Mutating a minibinder against XisI

The site on XisI, a protein from Cyanophyceae, poses a mixed chemical problem: acidic loop residues and basic side chains share the surface with aromatic and aliphatic groups. A binder has to cover nonpolar surface without stranding charges or backbone groups away from water. All structures and effects described here are computed predictions, evaluated at the interface, and none is measured.

Target sequence: MDTQLKYQGIIKTVLQNHANYRATLPDGYTSQVIFDDERGHYLVLDFGWSGNKYLHATPIHLSLVVDKVWIQCDETEEGIATDLMEAGIPKEDIVLGFRYPKIRKYTGFAVAAPVPPFLDLAPSSIPIVTTIGLKLKHRLQL

Starting minibinder, 72 residues: MKIIEANDASQLKNGARQFLIEDDDGKFKVIILFPSGKKKIVRIKSKKGLARYLTRGQADEFKETNSEEVID

At the start, the binder's first helix sets L50, A51, L54 and T55 against a patch formed by target R99, I103, Y106, T107 and F109. The following loop reaches target D74, E77 and F98, while the first strand touches target R99, Y100 and I103. Each trial mutates the baseline, the best binder so far.

Trial 1 makes L54→V in the helix and Q58→L in the loop. It scores far below the baseline and is dropped. L54 had lain against target R99, I103, Y106 and T107, and Q58 had hydrogen-bonded to target D74. The variant cannot be placed reliably. Valine's shorter reach or the loss of the glutamine amide could each be responsible.

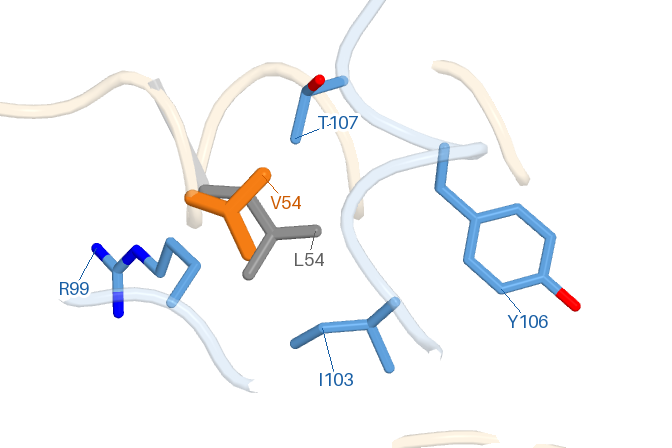
L54→V on the baseline pose near target R99, I103, Y106 and T107, with the old side chain gray, the new one orange and target residues blue. These views use one predicted model apiece and draw its polar contacts as dashes; the text follows the consensus of the predictions, so the two can differ.

Trial 2 makes D8→E in the first strand and A59→T in the loop. The predicted effect is strongly positive, and both enter the baseline. Position 8 has no lasting contact in either form, and T59 rests on target E77 as alanine did. Binder E61 gains a salt bridge to target R99, while binder E5 loses its own and I4 leaves target I103. These exchanges do not readily explain so large a gain.

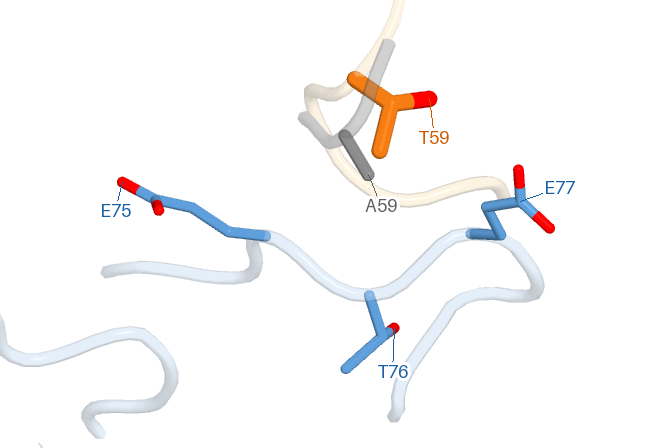
A59→T with target E75, T76 and E77.

Trial 3, L50→N with Q58→V, is expected to reduce affinity sharply and is discarded. L50 had leaned on target Y106 and Q58 on target F98; now no dependable binding arrangement emerges. A polar asparagine may cover the tyrosine poorly, and a β-branched valine may distort the loop.

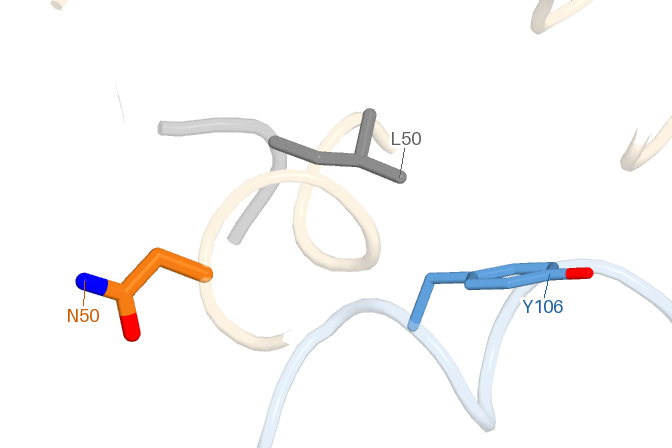
L50→N on the baseline pose, beside target Y106.

Trial 4 combines Q18→A in the second strand with Q58→F, and scores below the baseline, which stands. Alanine gives up a faint contact with target R99. F58 keeps the backbone hydrogen bond to target D74 but no longer lies against target F98, and the binder's E61 salt bridge disappears. Offering one aromatic ring to another does not ensure that they meet.

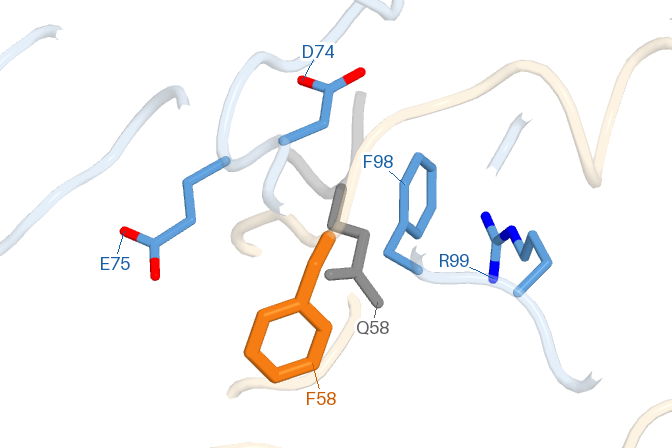
Q58→F with target D74, E75, F98 and R99.

Trial 5 makes E22→V in the second strand and T55→K in the helix. The predicted effect is neutral, so neither is kept. V22 meets target Y106 more fully than glutamate did, and K55 retains contact with target F109, plausibly through its methylene groups. The binder shifts and Q58 adds contacts with target D74, without a net benefit.

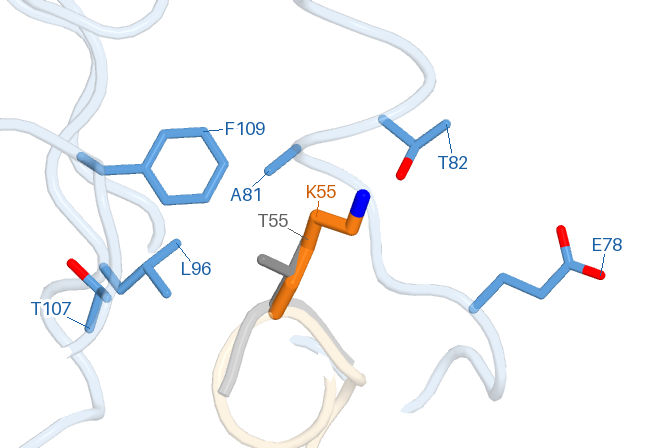
T55→K with target E78, A81, T82, L96, T107 and F109.

Trial 6 pairs A51→N in the helix with G57→D in the loop. The predicted effect is strongly negative, and the baseline holds. N51 presses closer to target T107. D57 trades glycine's backbone hydrogen bond with target T76 for contacts with target D74 and F98, which binder Q58 loses as the pose moves. A side chain at 57 may displace its neighbor.

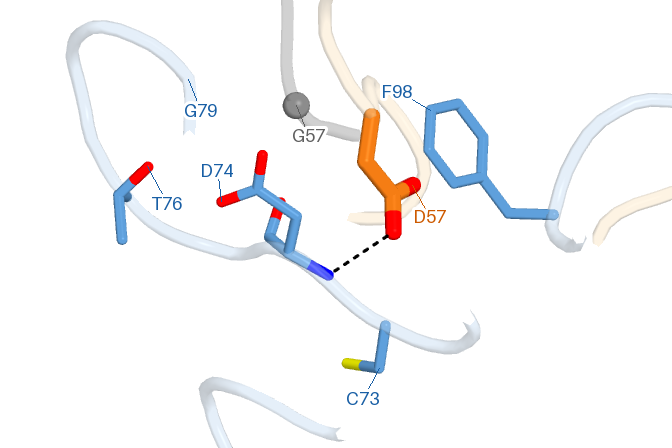
G57→D with target C73, D74, T76, G79 and F98.

Trial 7 introduces E8→F, K13→G and Y53→E, which together are expected to reduce affinity and are left behind. F8 finds no stable partner, G13 loses a marginal loop contact with target E75, and helix position 53 still only grazes target R99. Binder E5 takes over the R99 salt bridge from E61, and L54 comes off target Y106, so the cost may be indirect.

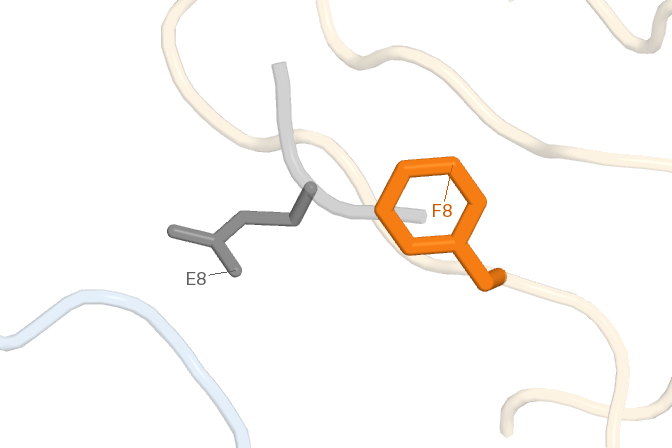
E8→F, with the old binder overlaid on the new pose and no target residue near enough to draw.

Trial 8 makes T59→A and E61→T in the loop. The variant scores above the baseline and replaces it. Binder A59 and Q58 now form backbone hydrogen bonds with target T76, and G57 moves its own from T76 to target E77. T61 gives up the salt bridge to target R99. Closer backbone pairing seems to outweigh that loss, though neither mutation is tested alone.

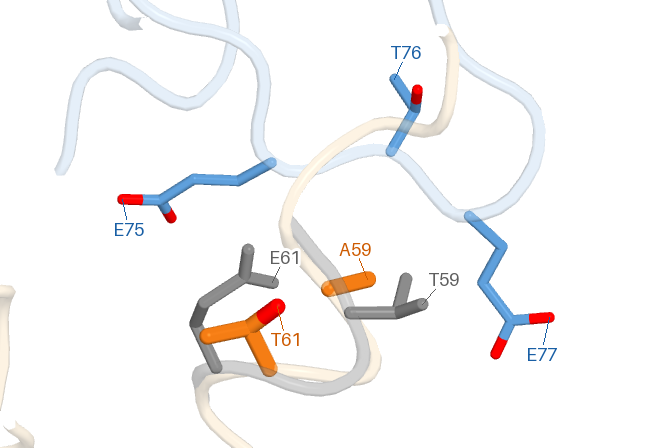
T59→A and E61→T near target E75, T76 and E77, with the old binder overlaid on the new pose.

Trial 9, A9→Q in the first strand and F62→I in the loop, has a negative predicted effect and is not retained. Q9 brushes target Y100 where alanine had no persistent contact, and binder N7 also settles against that ring. I62 touches target E75 as phenylalanine did. The contacts leave the decline unexplained.

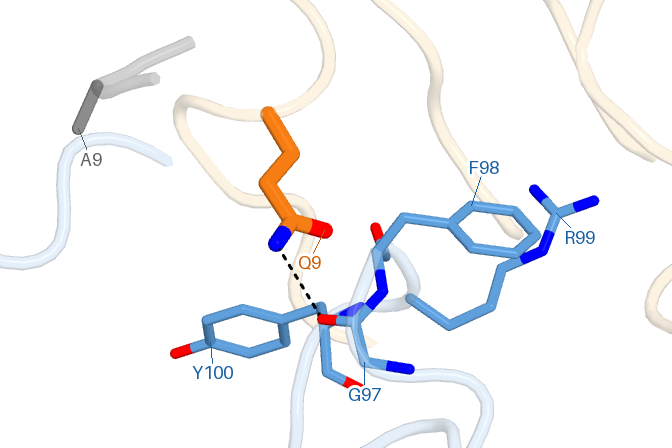
A9→Q near target G97, F98, R99 and Y100, with the old binder overlaid on the new pose.

Trial 10 makes S10→N and L50→Y, scores far below the baseline and is set aside. S10, in the first strand, had no regular partner, whereas L50 met target Y106. The variant has no trustworthy placement. Tyrosine may be too bulky or too polar for the leucine's space, although N10 could contribute.

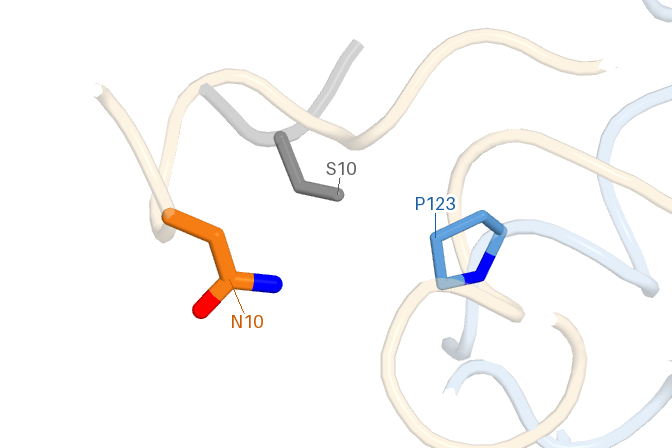
S10→N on the baseline pose, with target P123.

Trial 11 introduces I3→T, T61→E and F62→I. The set is expected to enhance affinity and becomes the baseline. In the first strand, T3 lies against target R139, where isoleucine had no consistent contact. E61 restores the salt bridge to target R99 and I62 stays on target E75, although binder D60 now sits near the like-charged target E77. Since F62→I also appears in trial 9, the other two mutations are likelier sources of the gain, but neither is isolated.

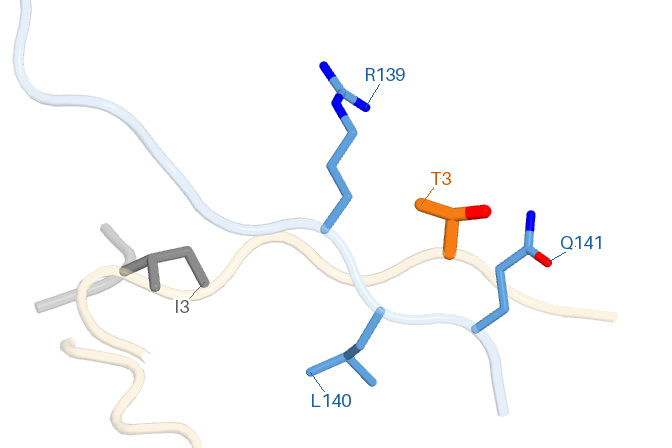
I3→T near target R139, L140 and Q141, with the old binder overlaid on the new pose.

Trial 12 makes A9→R, D60→P and E61→Y, with a strongly negative predicted effect, and none is kept. P60 removes the charge next to target E77, but R9 loses alanine's contact with target H138 and Y61 cannot form the salt bridge to target R99. The binder moves, and its K2 and I4 lose backbone hydrogen bonds to target L142 and L140. Any relief of repulsion appears small beside this loss of strand pairing.

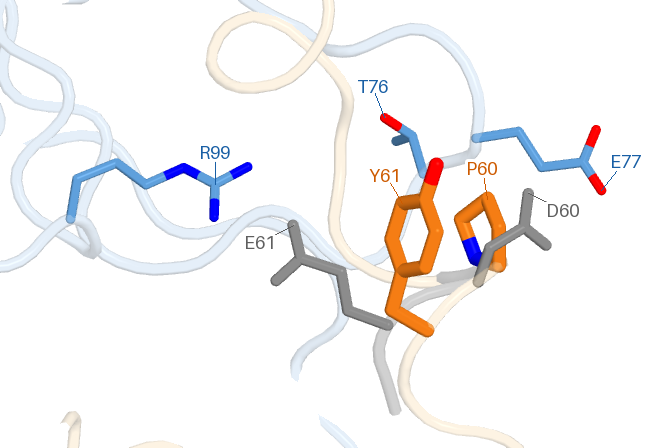
D60→P and E61→Y with target T76, E77 and R99.

Trial 13 joins E5→Q to G57→Y. It scores far below the baseline, which is unchanged. Neutral Q5 loses a salt bridge to target R139 and contact with target K137. Y57 pushes against target D74, E75 and F98, where glycine had only skimmed the acidic loop. The pose changes and the binder's first three residues lose their contacts. As in trial 6, filling the space at 57 may force the binder out of position.

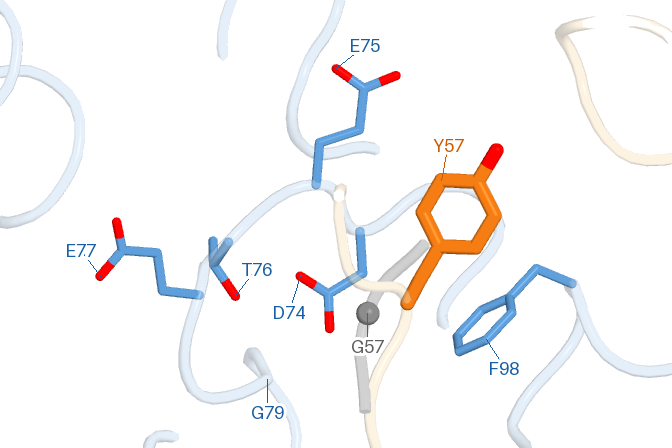
G57→Y with target D74, E75, T76, E77, G79 and F98.

Trial 14 makes K13→Y, F19→W and L50→P. A large drop in affinity is predicted, and the variant is dropped. K13 had formed a salt bridge with target E75, F19 in the second strand had touched target L140, and L50 had covered target Y106. No convincing complex results. Proline may disrupt the helix, but all three mutations disturb a contact.

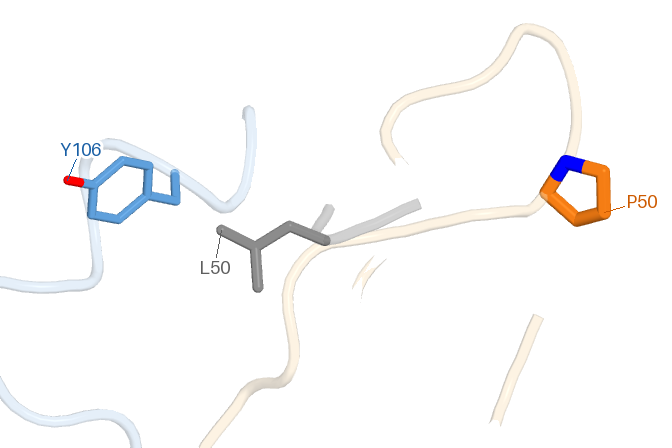
L50→P on the baseline pose, beside target Y106.

Trial 15 combines F19→Y, K39→L and R56→K. The predicted effect is strongly negative, so the baseline stays. K56 preserves the loop's backbone hydrogen bond to target R99. Y19 leaves target L140, L39 in the fourth strand loses a light touch on target L142, and the binder's N-terminal contacts go too. New contacts between binder E8 and target Y100 do not compensate. The added hydroxyl at 19 may suit a leucine neighbor poorly.

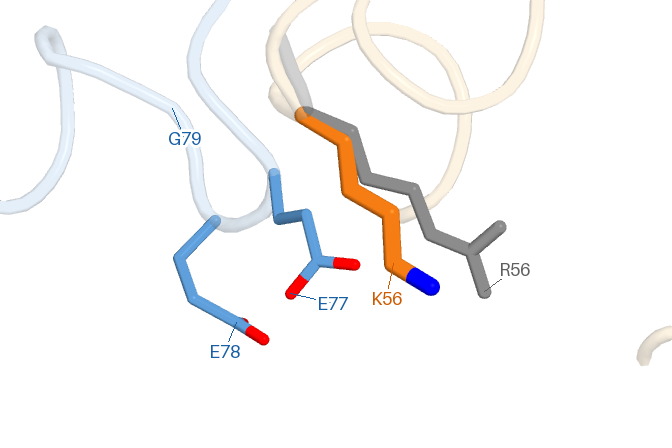
R56→K with target E77, E78 and G79.

Trial 16, with F19→M, L50→D and A51→I, scores far below the baseline and is discarded. The original residues had met target L140, Y106 and T107 respectively, and the variant's position is too uncertain to assign contacts. Burying aspartate against an aromatic ring is probably costly, and isoleucine may crowd the helix face.

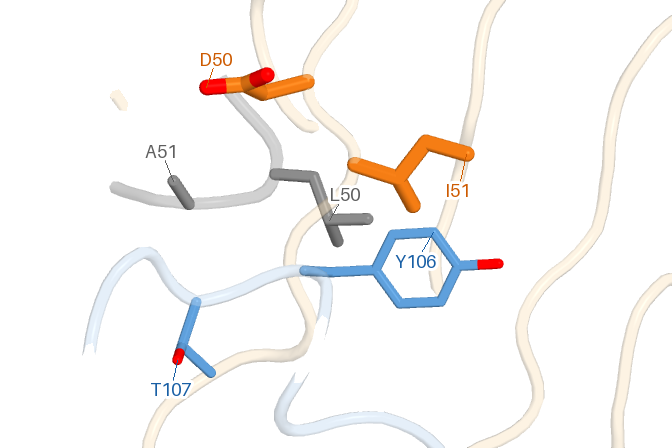
A51→I and L50→D on the baseline pose, with target Y106 and T107.

Trial 17 makes A51→E and L54→E. The pair is expected to reduce affinity greatly and is not adopted. E51 gains a salt bridge to target K91 and E54 one to target R99, yet position 54 loses target Y106, the binder shifts, and its N-terminal contacts break. The new ion pairs apparently do not repay the cost of charging a nonpolar face.

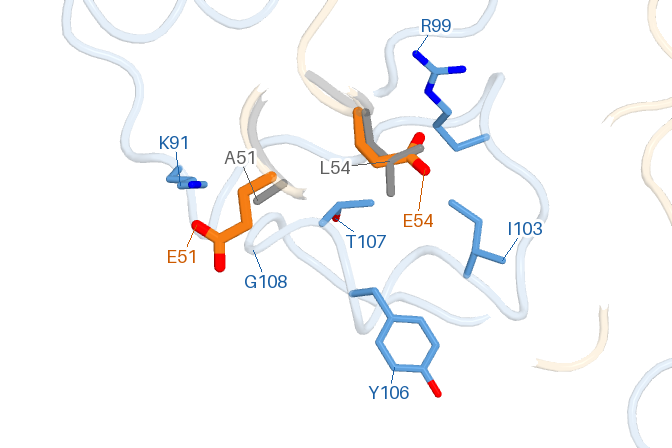
L54→E and A51→E with target K91, R99, I103, Y106 and T107.

The best design overall comes from trial 11. It scores far above the start, with a confidently predicted interface. It carries I3→T, D8→E and F62→I, positions 59 and 61 having returned to their original residues.

Final sequence: MKTIEANEASQLKNGARQFLIEDDDGKFKVIILFPSGKKKIVRIKSKKGLARYLTRGQADEIKETNSEEVID

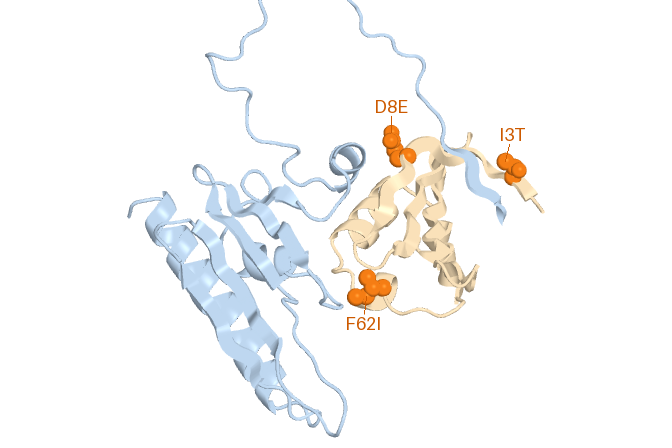
The final complex, with the target pale blue, the binder pale orange and side chains that differ from the start as orange spheres.

The predictions favor a binder that holds three parts of XisI together. Against target I103, Y106 and T107, they favor a nonpolar helix face, with leucine at binder positions 50 and 54 and a small alanine at 51. Every variant that replaces L50 loses a reliable pose, though each also carries other mutations.

Along target D74 to E77, they favor a loop that pairs through its backbone, with glycine at binder position 57, glutamine at 58 and a small residue at 59. Along target H138 to L142, they favor strand pairing through binder K2, I4 and A6, with T3 on target R139 and hydrophobic I4 and F19 on target L140. Complementary charges surround these contacts: binder E5 meets target R139, K13 meets target E75, and E61 meets target R99, although one improved variant does without that last bridge.

The changes to avoid, as far as these combined mutations show, are charge or proline on the helix's nonpolar face, a larger residue at 57, hydrophobic replacements for Q58, and any new local contact that comes at the expense of the backbone pairing.